Client: A phenylalanine on a helix stands out in the site I'm studying, flanked by a glutamate and a nearby loop phenylalanine. The target is N(4)-acetylcytidine amidohydrolase from Vibrio cholerae serotype O1, and the binder is a nanobody.

Target: MSISTQITFFEFLTPLVASGQKTITIRDKSESHYVPGTRVEVFTLETQRKVCEIDILAVEPLKFDEINEFHAEQEAIELPKLKALIQEIYPNIDELYVITYQLAK

Starting nanobody: EVQLVESGGGVVQPGGSLRLSCAASGFTGRIIAMYWYRQAAGIERELIASIASFGALNYVDSVKGRFTISRDNSENTMYLQMNSLRAEDTGLYYCAAIEKSGSIFTAYWGQGTLVTVSS

Predicted structure:
Amino acid sequence: MSISTQITFFEFLTPLVASGQKTITIRDKSESHYVPGTRVEVFTLETQRKVCEIDILAVEPLKFDEINEFHAEQEAIELPKLKALIQEIYPNIDELYVITYQLAK
Amino acid sequence: EVQLVESGGGVVQPGGSLRLSCAASGFTGRIIAMYWYRQAAGIERELIASIASFGALNYVDSVKGRFTISRDNSENTMYLQMNSLRAEDTGLYYCAAIEKSGSIFTAYWGQGTLVTVSS
């Protein structure tokens, strides 16, 4: 049995993660099993390159229509663009999870 | 099946310009983002520029102000305008894309186009 120790992002998002500007990620239930207090390695989806490490701070449920300017700020993406991206990734989804993290070290 | 075909590479002198193209075809799903990567001899591929489906652009610091990524909405063609070229820009330039089809994300890669900056 293993605890999830890796997380992937689209490569275009990884500079925001590595700089500390993006401090949350919004995922569906299948990627909601991260454990607060654990350290996770960040990889790109496209090239499988290790980008950095993050410490998971919280995992909390979020409905799509509850996504607001606070989330957009933490995602470092404007709210309309954030919601459009999520709908592209997870069409017709209501049940989401906010994973809050910070750069390790 | 998705195909990405790069073109526009060649030999230029320092300070010169090139415009790379990446023609994408065969999509059954949606393109989430498209990318330009660069690979110099003996080095891993480096992301140098990206354009997301919602319009966000990103550049690595070494090309900011010199390179411009853009996309033609009507033809699924991505461009990289490269100005003020330097010897260190020499390498094989790859186009890549992320497609979402159903619940599956797939990365596609072109074969690359060679850019040589030499005196």

Consultant: That is target Phe12. Every structure and binding outcome here comes from a predictive model, not from measurement. Numbering runs sequentially along each chain, without an antibody scheme. The site also includes target Phe10 and Glu11, the Leu45 to Thr47 loop, and a helix bearing Glu88 and Ile89. I'll call the best design so far the template.

Client: What does Y35H do in CDR1?

Consultant: It is predicted to stabilize the complex and becomes the template. Histidine keeps tyrosine's hydrogen bond to target Glu46 but gives up target Phe12. Elsewhere, binder Arg30 gains hydrogen bonds to the target backbone at Glu88 and Ile89, so the benefit may be indirect.

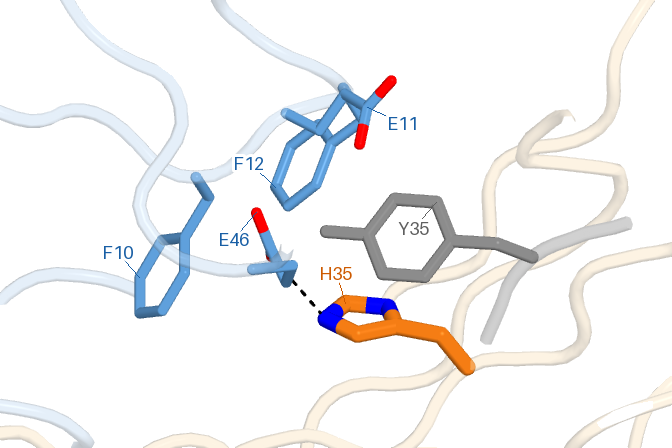
Y35H, with the old side chain gray, the new one orange, and target Phe10, Glu11, Phe12 and Glu46 blue. Throughout, dashed lines are the polar contacts of just the one model drawn; the text follows the consensus of the predictions, so the two can differ.

Client: And I31H in CDR1 with F105D in CDR3?

Consultant: This mutant is predicted to destabilize the complex greatly, leaving no reliable pose. Binder Ile31 only grazes target Glu88, while binder Phe105 rests against target Leu45 and Ile89. A charge on that hydrophobic patch is plausibly costly, though neither replacement is tested alone.

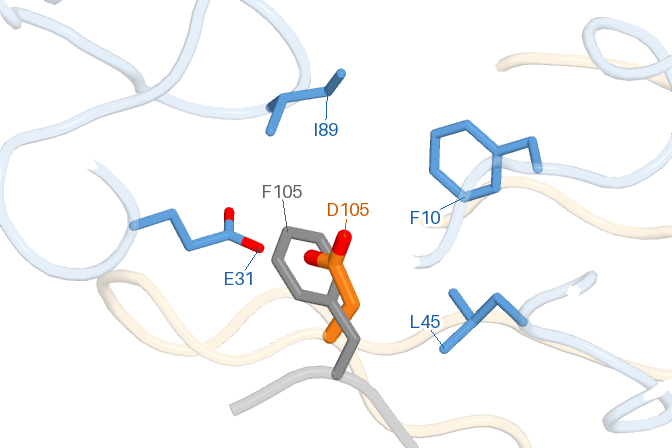
F105D beside target Phe10, Glu31, Leu45 and Ile89.

Client: What about I32Y in CDR1?

Consultant: Strong destabilization is predicted. Binder Ile32 fits against target Phe10 and Glu88, and with tyrosine the nanobody's placement becomes uncertain. The ring may simply be too large.

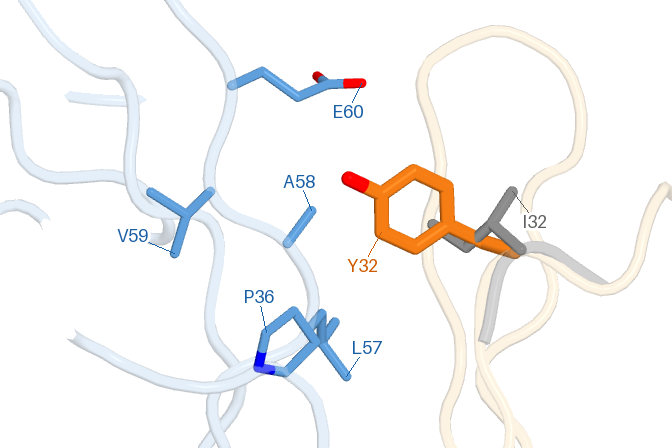
I32Y, with the old binder overlaid on the new pose, near target Pro36 and Leu57 to Glu60.

Client: How does N58T fare in CDR2?

Consultant: It is predicted to destabilize the complex. Both side chains touch target Phe12, so that contact doesn't explain it. Binder Arg30 loses its hydrogen bond to target Ile89 and its contact with Pro91, which may matter.

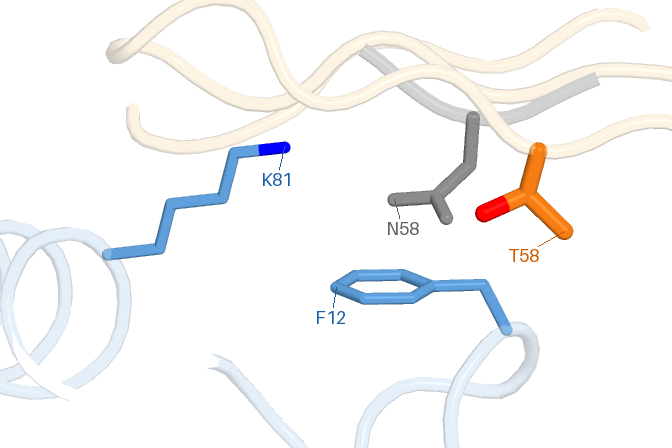
N58T with target Phe12 and Lys81.

Client: What happens with R30E in CDR1?

Consultant: The prediction is a large destabilization, with no dependable pose. Binder Arg30 forms a salt bridge with target Glu88, hydrogen bonds to the neighbouring backbone and leans on target Pro91. Glutamate cannot donate those bonds and probably repels Glu88.

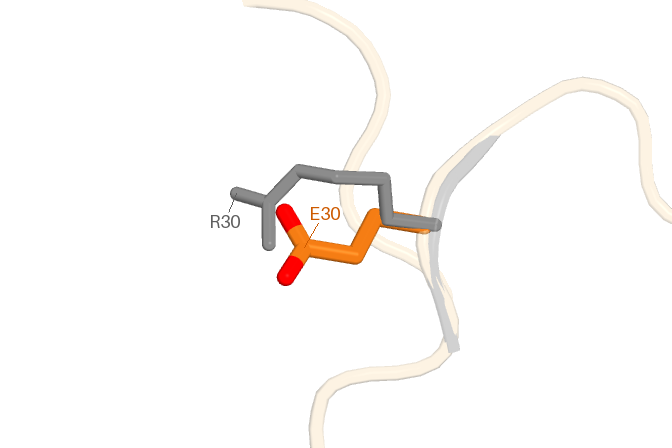
R30E, with the old binder overlaid on the new pose and no target residue close enough to draw.

Client: And R30Y together with K100R in CDR3?

Consultant: The pair is predicted to destabilize the complex severely, and no trustworthy arrangement emerges. Tyrosine cannot supply the salt bridge, while arginine may fit differently where binder Lys100 meets target Ile89 and Tyr90. Either could be responsible.

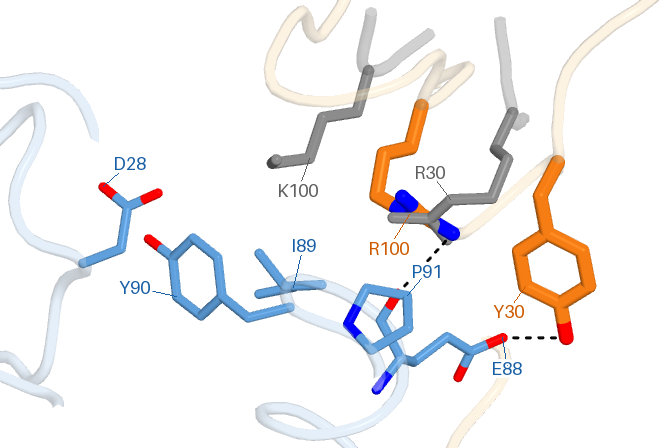
R30Y and K100R with target Asp28 and Glu88 to Pro91.

Client: What does A56M do in CDR2?

Consultant: It is predicted to stabilize the complex and joins the template. Alanine makes no lasting contact, whereas methionine reaches target Phe12. Its long, flexible, nonpolar side chain probably helps cover the ring, which binder Ser50 now touches too.

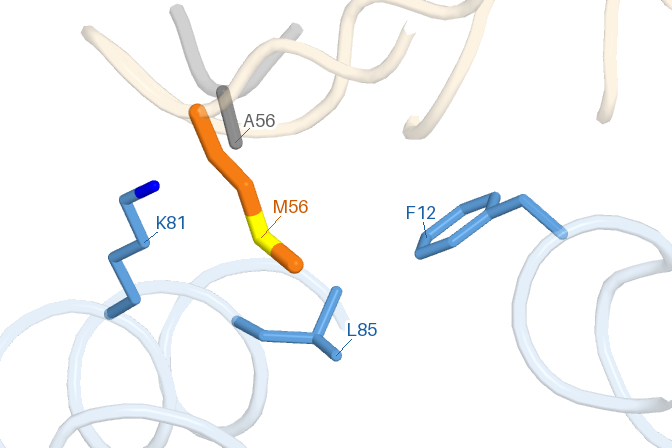
A56M with target Phe12, Lys81 and Leu85.

Client: And S50F, also in CDR2?

Consultant: Destabilization is predicted. Phenylalanine touches target Phe12 as serine does, but binder Arg30 loses its hydrogen bond to the target Glu88 backbone and its Pro91 contact. The extra bulk may shift the nanobody.

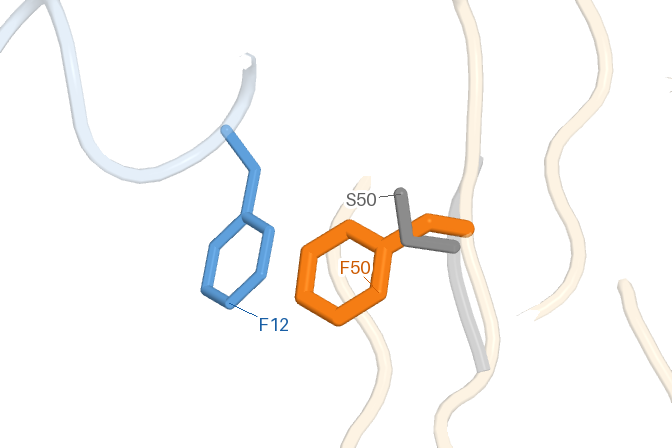
S50F beside target Phe12.

Client: How about I32R with F105N?

Consultant: This mutant is predicted to destabilize the complex heavily and has no credible pose. The hydrophobic side chains that meet target Phe10, Leu45 and Ile89 become polar. That seems a poor match, though the blame cannot be divided.

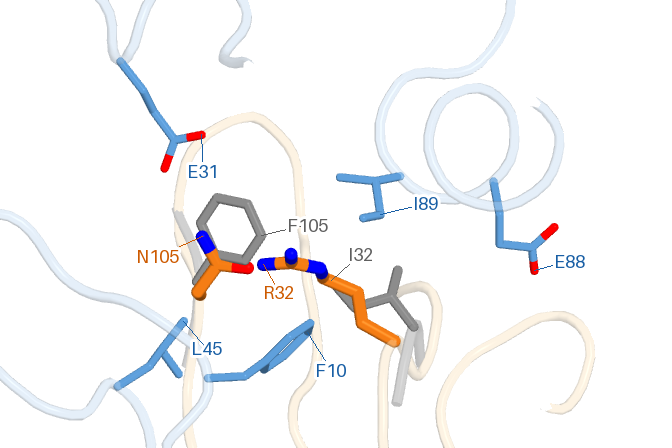
I32R and F105N with target Phe10, Leu45, Glu88 and Ile89.

Client: What about A107W in CDR3?

Consultant: Marked destabilization is predicted, with the binding mode unresolved. Alanine only brushes target Leu45 and Glu46, but light contact need not mean spare room, and tryptophan probably crowds that loop.

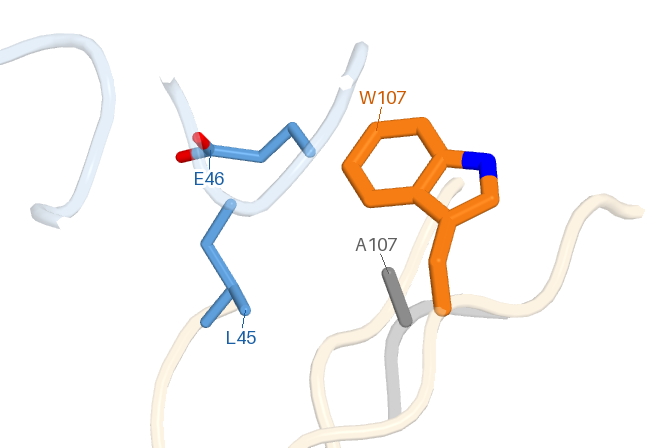
A107W beside target Leu45 and Glu46.

Client: And A33V in CDR1 with I98V in CDR3?

Consultant: Together they are predicted to stabilize the complex greatly, and both enter the template. Binder Val33 keeps alanine's contact with target Phe10 and adds Phe12. Binder Val98 retains isoleucine's contacts with target Phe10, Leu45 and Glu46, while binder Phe105 gains Phe10. Enlarging one side chain and trimming another may improve the fit around the rings, but neither earns the credit alone.

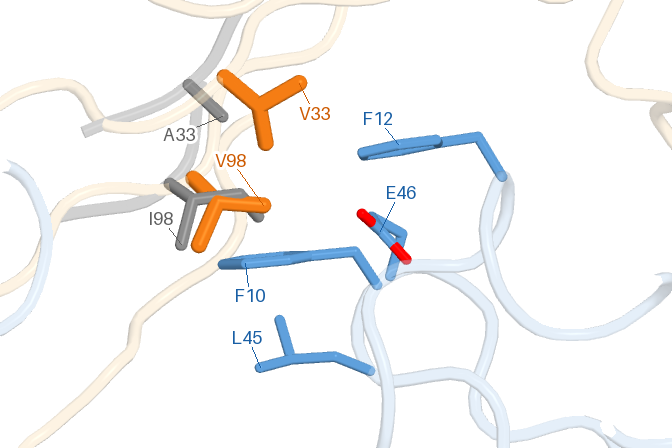
A33V and I98V with target Phe10, Phe12, Leu45 and Glu46.

Client: What does K100I do?

Consultant: Predicted stability is essentially unchanged, so the template stays. Isoleucine still touches target Ile89 but loses lysine's hydrogen bond to that backbone and its Tyr90 contact. A new hydrogen bond from binder Ser103 to target Asp28 may compensate.

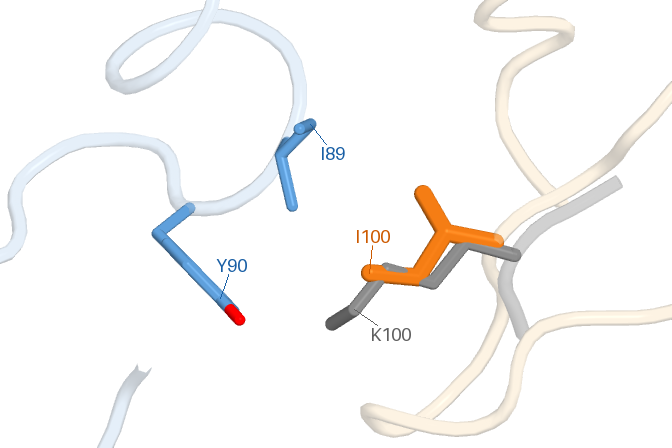
K100I with target Ile89 and Tyr90.

Client: And K100M?

Consultant: That replacement is predicted to destabilize the complex sharply. Methionine keeps and loses the same contacts as isoleucine, so losing lysine cannot be the whole explanation. Here binder Arg30 also loses its backbone hydrogen bonds to target Glu88 and Ile89 and its Pro91 contact, a likelier cause.

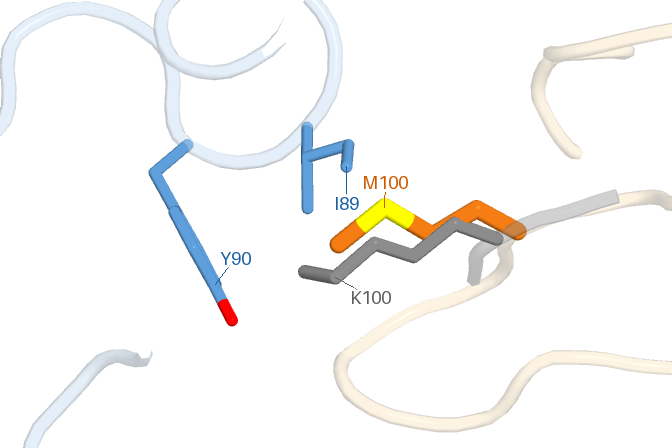
K100M with target Ile89 and Tyr90.

Client: How do F54L and N58M fare in CDR2?

Consultant: They probably destabilize the complex, though the prediction is uncertain. Binder Phe54 lies along target Lys81, Ala84 and Leu85, whereas leucine meets Ala84 and Glu88. Binder Met58 preserves the contact with target Phe12. Altered packing on the helix may hurt, but the effects aren't separated.

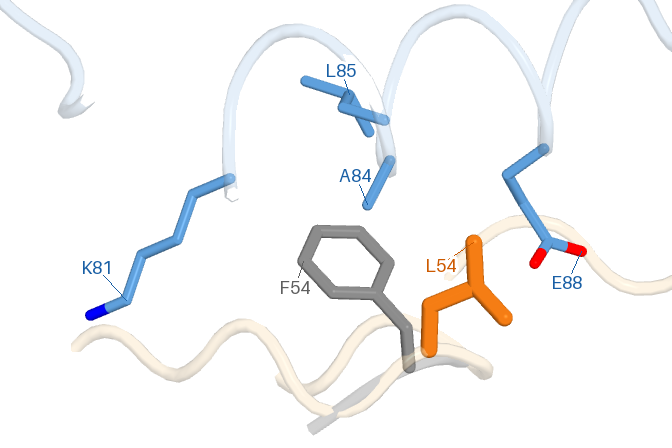
F54L with target Lys81, Ala84, Leu85 and Glu88.

Client: What about F54W?

Consultant: It is predicted to be roughly neutral and is not carried forward. Tryptophan keeps target Ala84 and Leu85 and trades Lys81 for Phe12 and Glu88. Possibly offsetting that, binder Ser50 leaves target Phe12 and binder Arg30 loses its hydrogen bond to target Ile89.

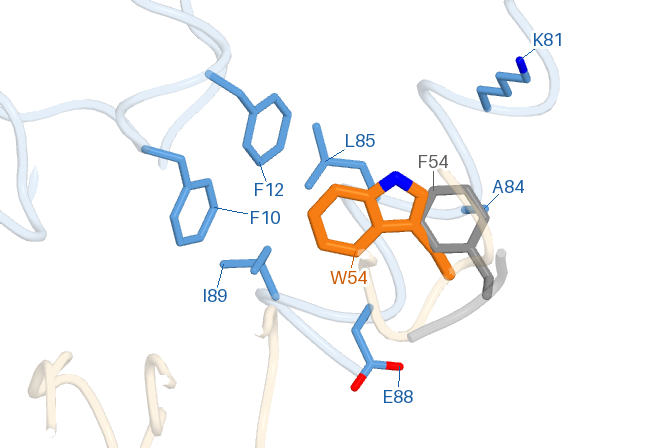
F54W with target Phe12, Lys81, Ala84, Leu85 and Glu88.

Client: And H35Y with S101L in CDR3?

Consultant: A slight stabilization is predicted, making this mutant the template. The restored tyrosine keeps the hydrogen bond to target Glu46, regains Phe12 and bonds to the Glu11 backbone. Binder position 101 has no consistent contact before or after. Since histidine is favored earlier, the preference may depend on the surroundings, or leucine may help indirectly.

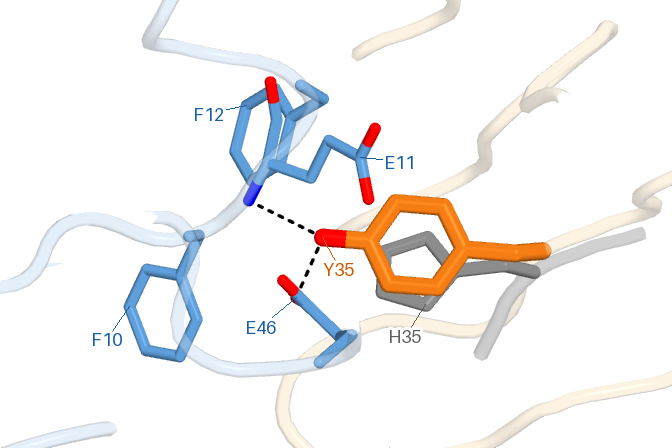
H35Y with target Phe10, Glu11, Phe12 and Glu46.

Client: What happens with R30L?

Consultant: It is predicted to destabilize the complex. Leucine touches target Glu88 but loses arginine's backbone hydrogen bond there and its contact with Pro91. Binder Phe54 gains contacts, apparently without making up the loss.

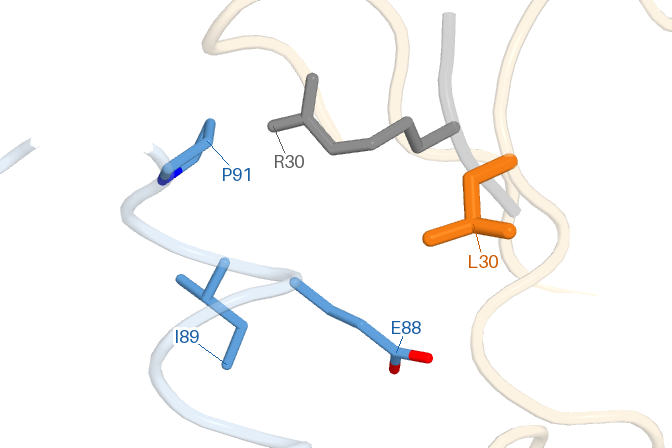
R30L with target Glu88, Ile89 and Pro91.

Client: Which design comes out best overall?

Consultant: The one carrying A33V, A56M, I98V and S101L, with position 35 back to tyrosine. Its complex is predicted to be far more stable than the starting one, and its interface is modelled with confidence.

Final nanobody: EVQLVESGGGVVQPGGSLRLSCAASGFTGRIIVMYWYRQAAGIERELIASIASFGMLNYVDSVKGRFTISRDNSENTMYLQMNSLRAEDTGLYYCAAVEKLGSIFTAYWGQGTLVTVSS

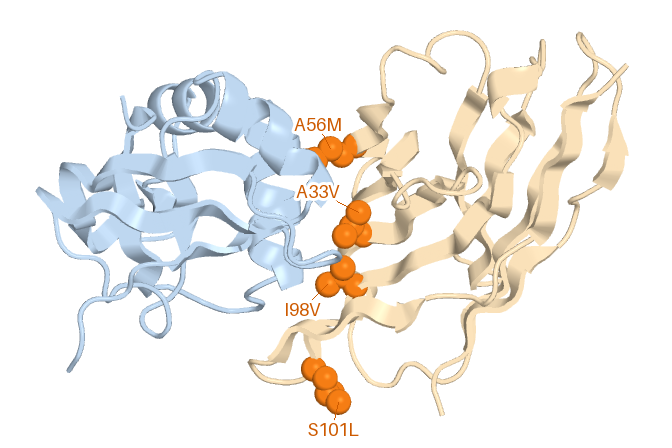
The whole final complex, with the target pale blue, the binder pale orange and side chains that differ from the start as orange spheres.

Client: So what does this target want from a binder?

Consultant: The predictions favor closely fitted nonpolar cover for target Phe10, Phe12, Leu45 and Ile89, supplied by binder Ile32, the Val33 and Val98 pair, Met56 and Phe105. An aromatic residue at binder position 54 appears to suit the helix around target Ala84.

Around that patch they favor polar partners. Binder Arg30, at target Glu88 and Pro91, fares better than every alternative tried. Tyrosine or histidine at binder position 35 hydrogen bonds to target Glu46. Binder Tyr37 and Ser53 bond to target Glu11 and Glu88 respectively, though neither is varied. Binder position 100 accepts lysine or isoleucine.

The predictions disfavor large rings at binder positions 32, 50 and 107, an acid at 30, threonine at 58 and methionine at 100. Polar residues at 105 also look unfavorable, although that evidence comes only from paired replacements.